Side-chain changes in a minibinder against a Marinimicrobia methyltransferase domain protein

The site on this target, the methyltransferase small domain-containing protein of a Marinimicrobia bacterium, poses a mixed chemical problem. Its helices expose nonpolar side chains among charged groups and polar loops, so a binder must cover a greasy surface without stranding the polar atoms around it.

Target sequence: MKASYRPTTSRVRKSIFDMLGDLDDYSVLDLFAGSGILGFEAASRGATEITFVDKNRRNVKLIQVNSQIFQDQVDMKVICKDWYQYLRVRHEYDIIFADPPYGKIDIAKLVEKCLTTLLNNGRFVLETSSRESIPVGGRSKKFGDTMITIWTKTV

Starting binder, a 74-residue helical minibinder: MSPEEEREYLEKAYRRLAVKHLILKVYDGAEFTPEEEEILREFGRLLKAARFDPEAIRRAKEVKKALEEALARK

The predicted pose of the binder on its target:
């Protein structure tokens, strides 16, 4: 079953995880999971709890199938919900990934909700187009038409 | 490296190689034979056994190398 979203390129994904380092024992949210590749990569880097959220049922089914090879090693949850609905209930994570559809999401609101959801010293990783206006406080790196911004929640 | 450290190393290797397999198969369209798919499953089984049987650690190292070679050919 093929993913319905365009996946983050291998170059961008490598750069994200180089910046994050080792994720041993971390809890991770992949909030616009798409293919789920960021959540799966986090598991490969040591994360032990992964939650995938995507509103597209085809994406959720693909992630569910692909997660089965990890069933004995990583606590994986795959949830079919809109991001805003999911975050209306209190959650806490060490790492949040978000790759929202370009131009369709209130980025300021997304950043606000994700920073609230992070554990102390947690990191929020946002992928946007390089032309998107994004709130201050993050560290950004451009990859052609893609911008990766990372916020660290300070105490 | 202690047996506990070896198990942890092998579990991390399994996660990385399973992600590589997933990416090659699902995103890059690579085809895997049933024999190649069994290498990944055997690695997973040996890691479960390694929690109770230290000899499974040695066998898991052998299977890890076989899996790395299979993935590298894609």
């Amino acid at each position: 079953m093929k993913a319905s979203y365009r996946p983050t390129t291998s170059r961008v994904r490598k750069s994200i995880f180089d910046m994050l380092g080792d994720l041993d024992d971390y809890s991770v949210l992949d909030l616009f999971a798409g293919s789920g590749i960021l959540g799966f990569e986090a598991a490969s880097r040591g994360a032990t709890e992964i939650t995938f959220v995507d509103k597209n049922r085809r994406n959720v089914k693909l992630i569910q199938v692909n997660s089965q090879i990890f069933q004995d090693q990583v606590d994986m949850k795959v949830i079919c919900k809109d991001w805003y609905q999911y975050l209306r209930v209190r959650h806490e994570y060490d790492i949040i990934f978000a790759d929202p559809p370009y131009g369709k999401i209130d980025i300021a609101k997304l950043v606000e909700k994700c920073l609230t959801t992070l554990l102390n010293n947690g990191r929020f990783v946002l992928e946007t187009s390089s032309r998107e206006s994004i709130p201050v406080g993050g560290r950004s790196k451009k990859f052609g038409d893609t911008m990766i911004t990372i916020w660290t929640k300070t105490v | 490296m202690s047996p506990e450290e070896e198990r942890e190393y092998l579990e991390k290797a399994y996660r990385r190689l399973a992600v590589k397999h997933l990416i090659l198969k699902v995103y890059d369209g690579a085809e895997f034979t049933p024999e190649e798919e069994e290498i990944l499953r055997e690695f997973g089984r040996l890691l479960k056994a390694a929690r109770f049987d230290p000899e499974a650690i040695r066998r898991a190292k052998e299977v890890k190398k076989a899996l790395e070679e299979a993935l590298a050919r894609k």

Binder helix 1 lies across target I37, F40, S44 and F70, while helix 2 reaches target D72. Nothing here is assayed: all structures and effects on binding are model predictions. Each trial mutates the running best, initially the starting binder. Target residues are labelled as such, and all others belong to the binder.

1. R15K+L22K+I23F alters three helix 1 residues: R15 lies against target A43 and S44, L22 against target F40 and N66, and I23 against target I37. The sequence containing these mutations is predicted to bind about as tightly as before, and is not kept. The binder docks differently, with K15 on target Q73, K22 hydrogen-bonding to target Q73 and the target I69 backbone, and F23 covering target I37, F40 and E41. The new contacts may offset those lost.

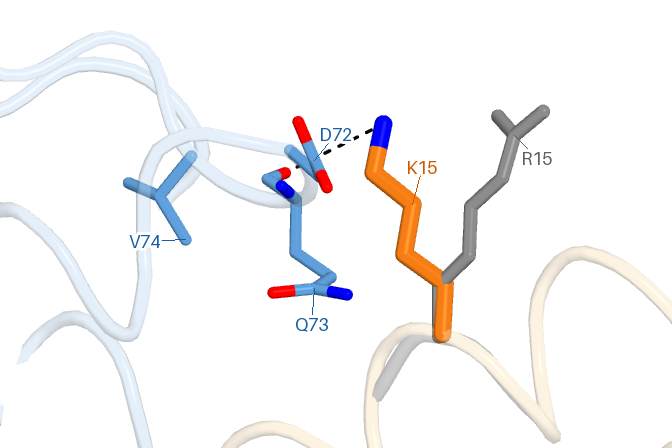
R15K near target D72, Q73 and V74, with the old binder laid onto the new pose (old side chain gray, new orange, target residues blue). Here and below, any dashes link polar atoms that lie close in one sampled model; some don't hold up in repeat predictions, and the text doesn't count them.

2. Y14K+R15V+V19W+R51Y replaces Y14 and R15, which hydrogen-bond to the backbone of target I69 and Q73 respectively; V19, which rests on target F40, S44 and F70; and R51, which grazes target D72. Computationally, this binder compares very unfavorably with the running best. No reliable pose emerges. Lost hydrogen bonds or crowding by tryptophan could be responsible.

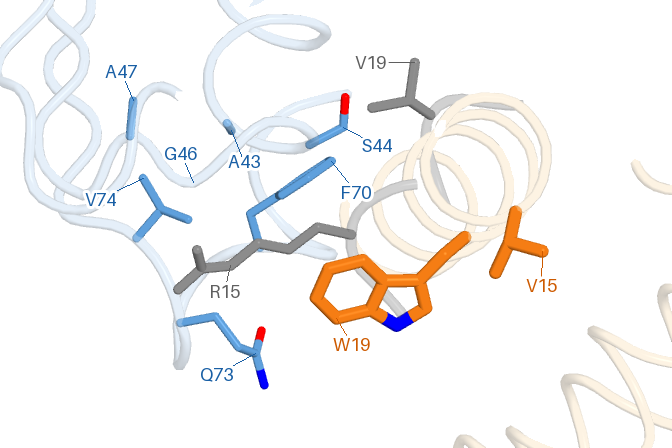
R15V and V19W overlaid on the earlier pose, near target A43, S44, F70 and Q73.

3. V19F enlarges the valine that sits on target F40, S44 and F70. The binder bearing it is expected to stick about as well as the running best, which stays unchanged. F19 spans target I37, F40, E41 and S44, and R15 gains a hydrogen bond to the target A47 backbone. Elsewhere, Y27 and K48 lose packing on target S35 and D72, so gains and losses plausibly cancel.

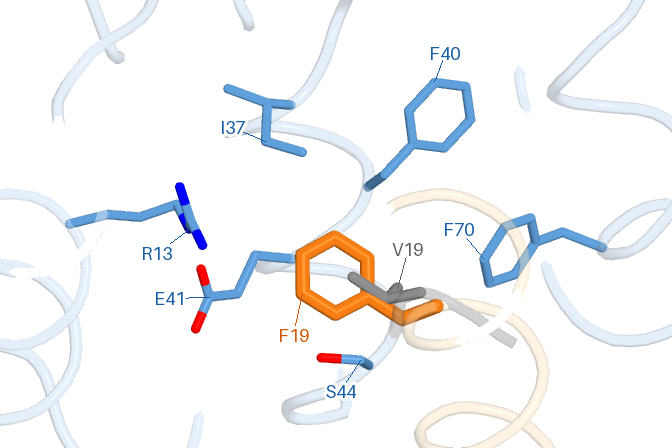
V19F among target I37, F40, E41, S44 and F70.

4. R16L+L40F+R51V changes residues that only brush target S44, I69 and D72, respectively. The model suggests that the combination severely hinders recognition of the target. It cannot place the binder with confidence, and such faint original contacts do not explain so large a loss.

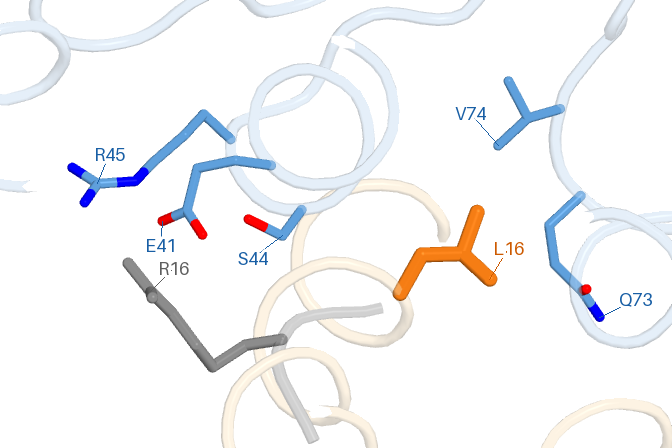
R16L overlaid on the earlier pose, near target E41, S44 and R45.

5. L22Q puts an amide where leucine meets target F40 and N66. With this mutation in the binder, predicted affinity falls. The docking becomes uncertain, probably because glutamine is costly to strip of water and covers an aromatic ring less well than leucine.

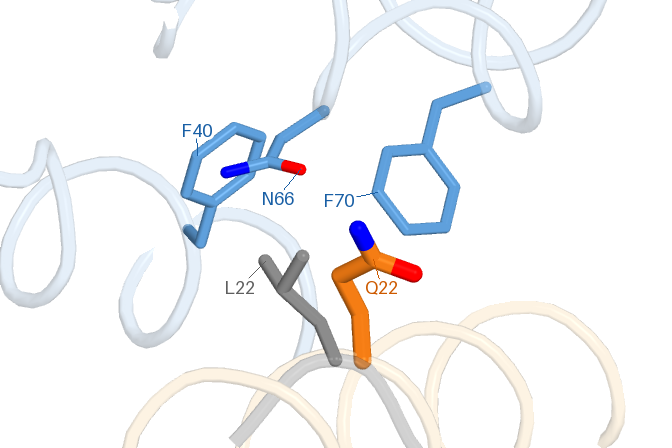
L22Q beside target F40, N66 and F70.

6. R16K+L22I+R51I exchanges the same leucine, along with two arginines that skim target S44 and D72. The sequence containing these mutations binds with essentially unchanged tightness in the model, and is not kept. I22 lies on target I69 and F70, and K16 forms a salt bridge with target D24. These contacts may be balanced by R15 leaving target A43 and S44 and by Y27 losing a hydrogen bond to target S35.

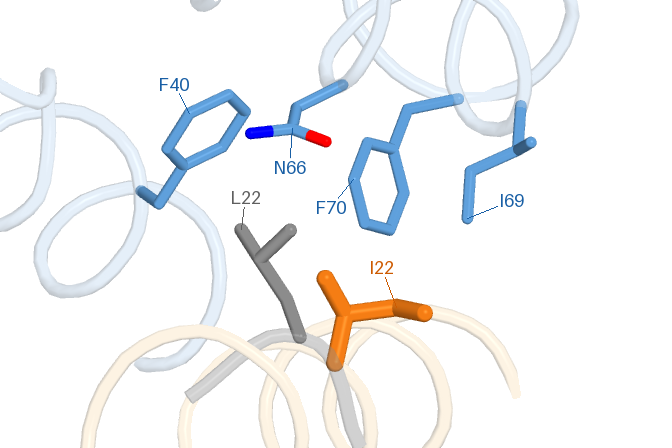
L22I beside target F40, N66, I69 and F70.

7. R16E+A18G+Y27E+A70V alters R16 near target S44, A18 on target F70, and A70 off the interface. It also replaces Y27, which lies against target P7 and I37 and hydrogen-bonds to target S35. Computationally, the binder carrying these mutations binds far less favorably than the running best. It has no dependable pose. Glycine may weaken helix 1 while the tyrosine contacts are lost, but neither effect is isolated.

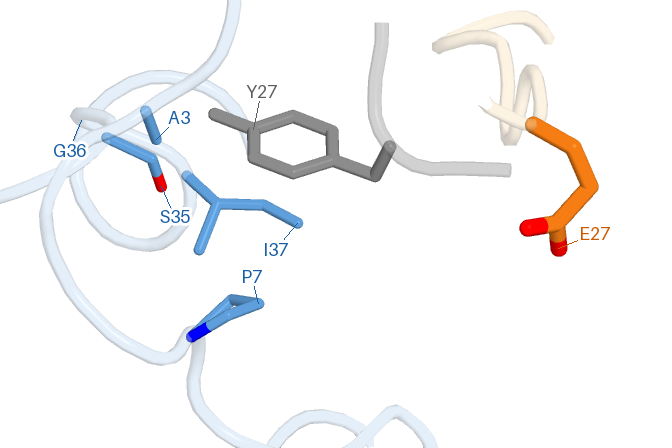
Y27E overlaid on the earlier pose, near target P7, S35 and I37.

8. R16E+A18G+I23Q repeats the changes near target S44 and F70 and replaces the isoleucine on target I37. This binder is predicted to stick less well than the running best. Its placement is unresolved. R16E and A18G are shared with trial 7 and are therefore suspects, although neither is tested alone.

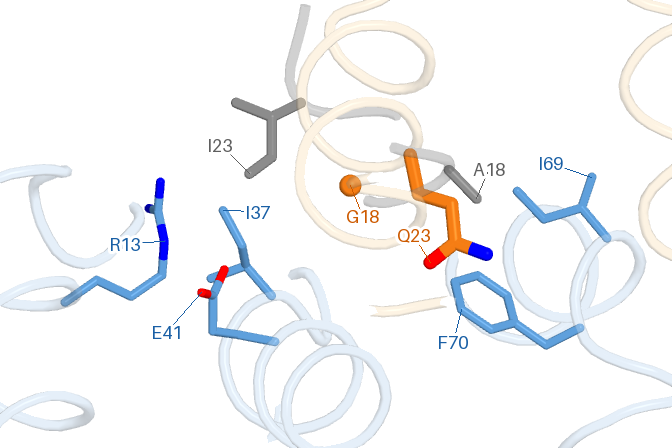
I23Q and A18G overlaid on the earlier pose, near target I37, I69 and F70.

9. L22K, on its own, replaces the leucine on target F40 and N66 with a charged side chain. The model suggests that this hinders recognition. No convincing pose is found. As with glutamine, a polar group seems ill suited to this nonpolar patch; the lysine tolerated in trial 1 comes with two other mutations and a different pose.

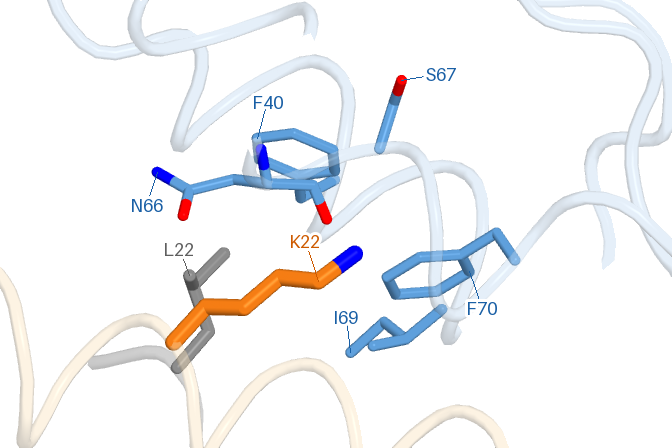
L22K overlaid on the earlier pose, near target F40, N66, I69 and F70.

10. K12E+A18F+Y27F+R51W reverses the charge paired with target D22 and D24, enlarges the alanine on target F70, removes the hydroxyl near target S35, and replaces the arginine skimming target D72. With these mutations in place, predicted affinity falls steeply. The model settles on no clear pose. Charge repulsion, crowding at position 18 and lost hydrogen bonds are all plausible causes.

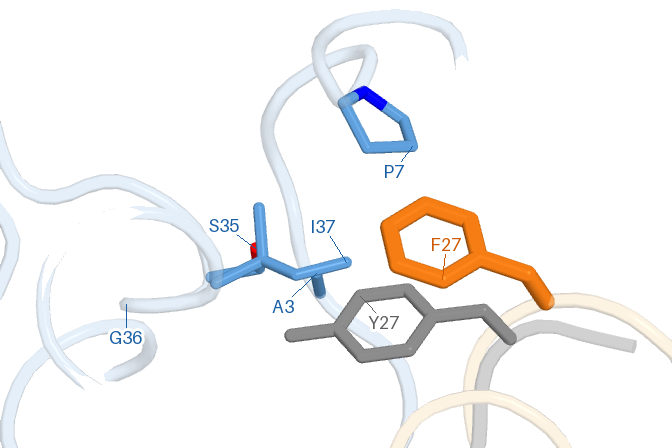
Y27F overlaid on the earlier pose, near target P7, S35 and I37.

11. Y14F+V19F+L47V changes Y14, which touches target Q73 and hydrogen-bonds to the target I69 backbone; V19, on target F40, S44 and F70; and L47, which has no stable contact. The sequence containing them is predicted to bind more tightly and becomes the running best. F14 rests on target I69 and Q73, F19 spans target I37, F40, E41 and S44, and V47 just reaches target Q73. R15 gains contacts with target G46 and the target A47 backbone. Broader nonpolar coverage may help, but V19F alone is neutral in trial 3, so the gain seems to need at least one of its partners.

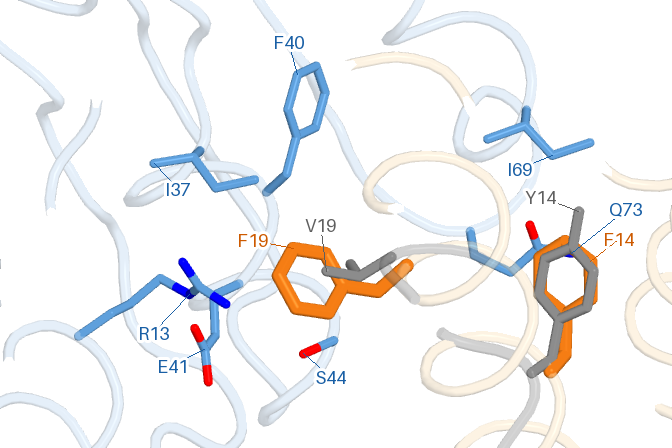
V19F and Y14F with target I37, F40, E41, S44, I69 and Q73.

12. F19I+I23V+V47A shrinks the new ring on target I37, F40, E41 and S44, the isoleucine on target I37, and the valine near target Q73. Computationally, this binder compares unfavorably with the running best. The pose shifts: I19 touches target F40, S44 and F70, V23 stays on target I37, and R15 loses its hold on target G46, A47 and F70. The smaller side chains probably fill the interface less completely.

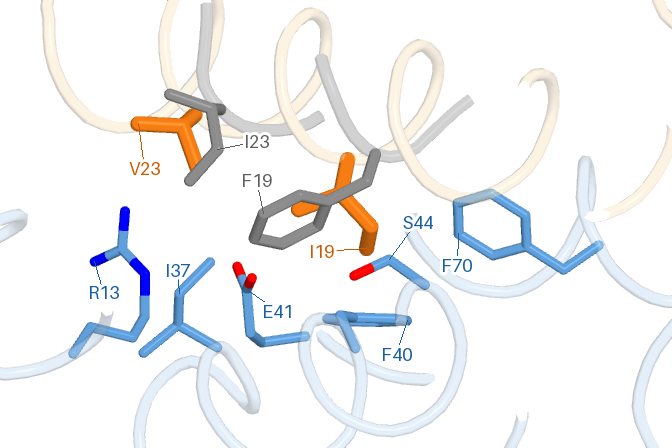
F19I and I23V with target I37, F40, E41, S44 and F70.

13. L22I moves the branch point of a side chain that now touches target F40, N66, I69 and F70. The binder bearing it is predicted to stick far better than the running best, and replaces it. I22 lies on target F40, I69 and F70, and V26 gains contact with target S35. The contacts change little for so large an effect, so a closer fit of shape is only an inference. The same mutation is part of a neutral set in trial 6, suggesting that its value depends on the surrounding residues.

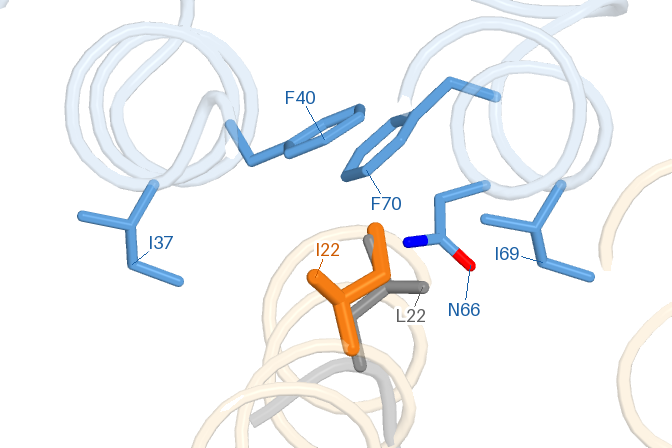
L22I among target I37, F40, N66, I69 and F70.

14. H21F+I23Q+Y27E+A56Y changes I23, on target I37, and Y27, which now touches target P7 and hydrogen-bonds to the target T8 backbone. H21 and A56 have no persistent contacts. The model suggests that the set enhances recognition, and all four mutations are carried forward. F21 reaches target I69, Q23 stays on target I37, and E27 touches that same residue while forming a salt bridge with target R13. Y56 remains off the interface. The ion pair and added packing may outweigh lost contacts with target I69 and Q73 elsewhere. I23Q and Y27E accompany predicted losses in trials 8 and 7, which shows why a combined result cannot be assigned to each member.

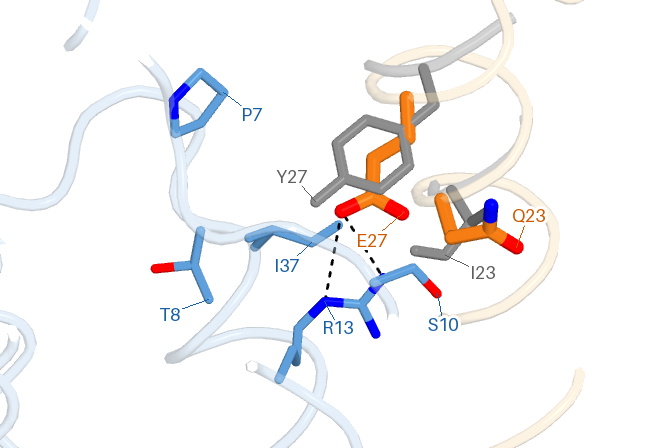
Y27E and I23Q with target P7, T8, R13 and I37.

15. F19I+I22F+P54E removes the ring on target I37, F40, E41 and S44 and introduces one where I22 meets target F40, N66, I69 and F70. P54 lies off the interface. With these mutations, predicted affinity drops sharply. The pose shifts, leaving I19 against target E41 and R45 and drawing R15 off target S44, although F22 still covers target F40, I69 and F70. The aromatic and branched side chains appear not to be interchangeable, though P54E may also contribute.

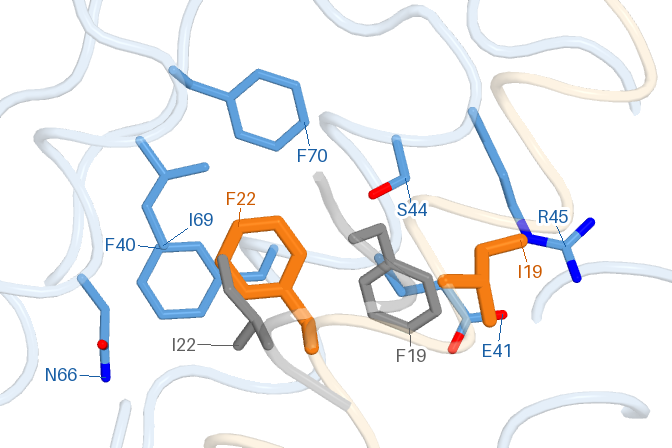
I22F and F19I with target F40, E41, R45, I69 and F70.

16. F19I+K25T+K48R replaces the same ring, together with K25, hydrogen-bonded to target N66, and K48, salt-bridged to target D72. The sequence containing these mutations is modelled to bind much more loosely. I19 does not reach target I37, T25 loses contact, and R48 touches target D72 without the salt bridge. Every set containing F19I fares worse, which argues for the ring, but the lost polar contacts may matter as well.

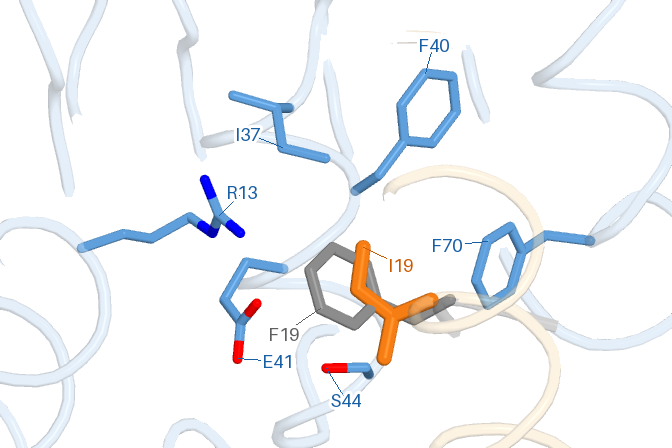
F19I among target I37, F40, E41 and S44.

17. E27R reverses the charge of the glutamate that pairs with target R13 and rests on target I37. Computationally, the binder carrying it binds less favorably than the running best. R27 places a positive charge close to target R13, so repulsion most likely replaces attraction.

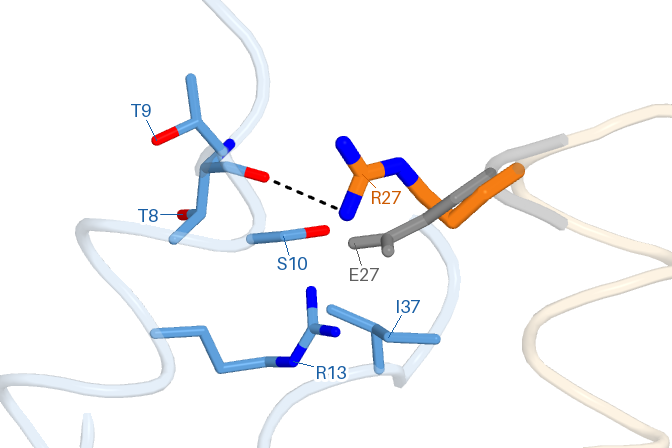
E27R near target S10, R13 and I37.

18. R16L+E27N+K48Q neutralizes R16, which sits near the like charge of target R45, and the salt-bridge partners of target R13 and D72. The binder bearing these mutations is expected to stick less well than the running best. L16 grazes target S44, N27 only skims target R13 and I37, and Q48 keeps packing on target D72. Losing the ion pairs apparently costs more than any relief of repulsion returns.

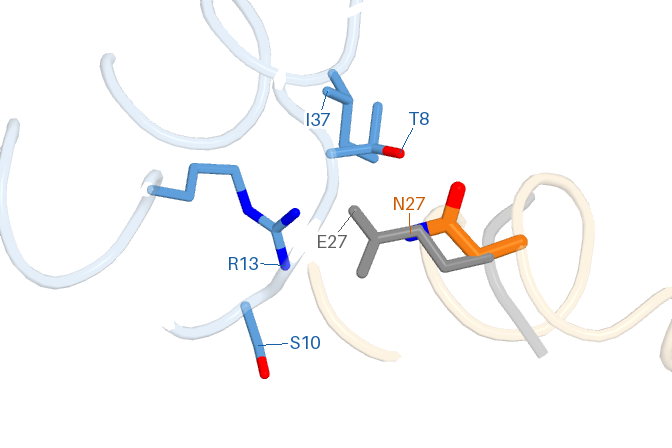
E27N near target T8, S10, R13 and I37.

19. R51K replaces an arginine that now hydrogen-bonds to the target D72 backbone. The model suggests that this has little effect on recognition, and the running best is retained. K51 makes no lasting contact, so that peripheral hydrogen bond probably contributes little.

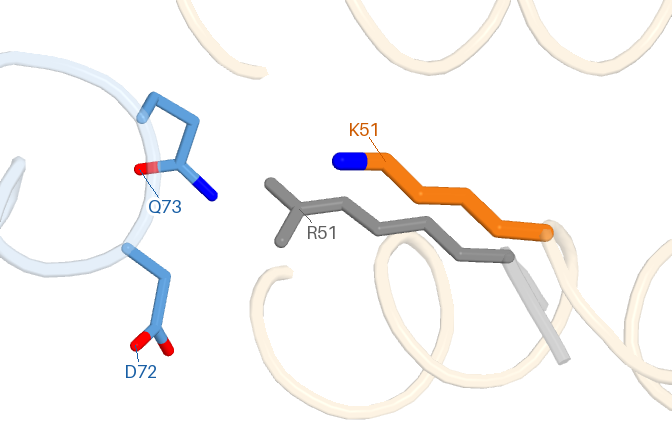
R51K near target D72 and Q73.

The overall best design comes from trial 14 and carries Y14F+V19F+H21F+L22I+I23Q+Y27E+L47V+A56Y. It is predicted to bind far better than the starting binder, with a confidently modelled interface.

Final sequence: MSPEEEREYLEKAFRRLAFKFIQLKVEDGAEFTPEEEEILREFGRLVKAARFDPEYIRRAKEVKKALEEALARK

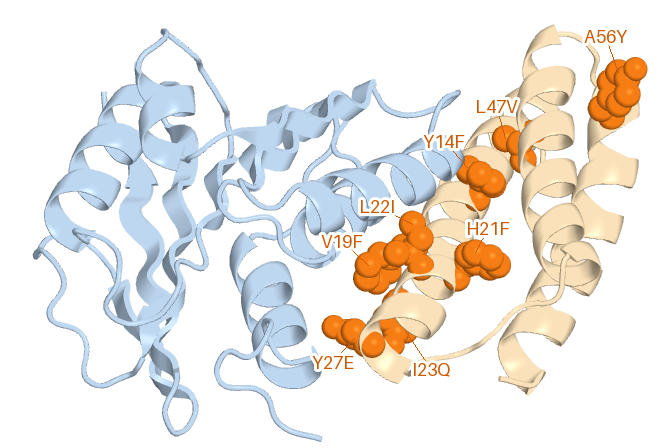
The final complex, with the target pale blue, the binder pale orange and side chains that differ from the start as orange spheres.

The predictions favor a helix that covers target I37, F40, I69 and F70 with carefully shaped nonpolar side chains. At its center are phenylalanine at binder position 19 and isoleucine at 22, the latter giving the only gain traced to a single mutation. Alanine at 18 rests on target F70, and phenylalanines at 14 and 21 flank target I69, although their separate contributions are untested.

Around this core, the predictions favor complementary polar groups: glutamate at 27 for target R13, lysine at 48 for target D72, lysine at 25 for target N66, and arginine at 15 for the backbone of target A43, A47 and Q73. Position 51 accepts lysine as readily as arginine. They disfavor a lone polar substitution at 22 and a positive charge at 27. On the weaker evidence of combined mutations, they also disfavor isoleucine at 19, glycine or a bulky ring at 18, and neutralizing the salt bridges at the edges of the interface.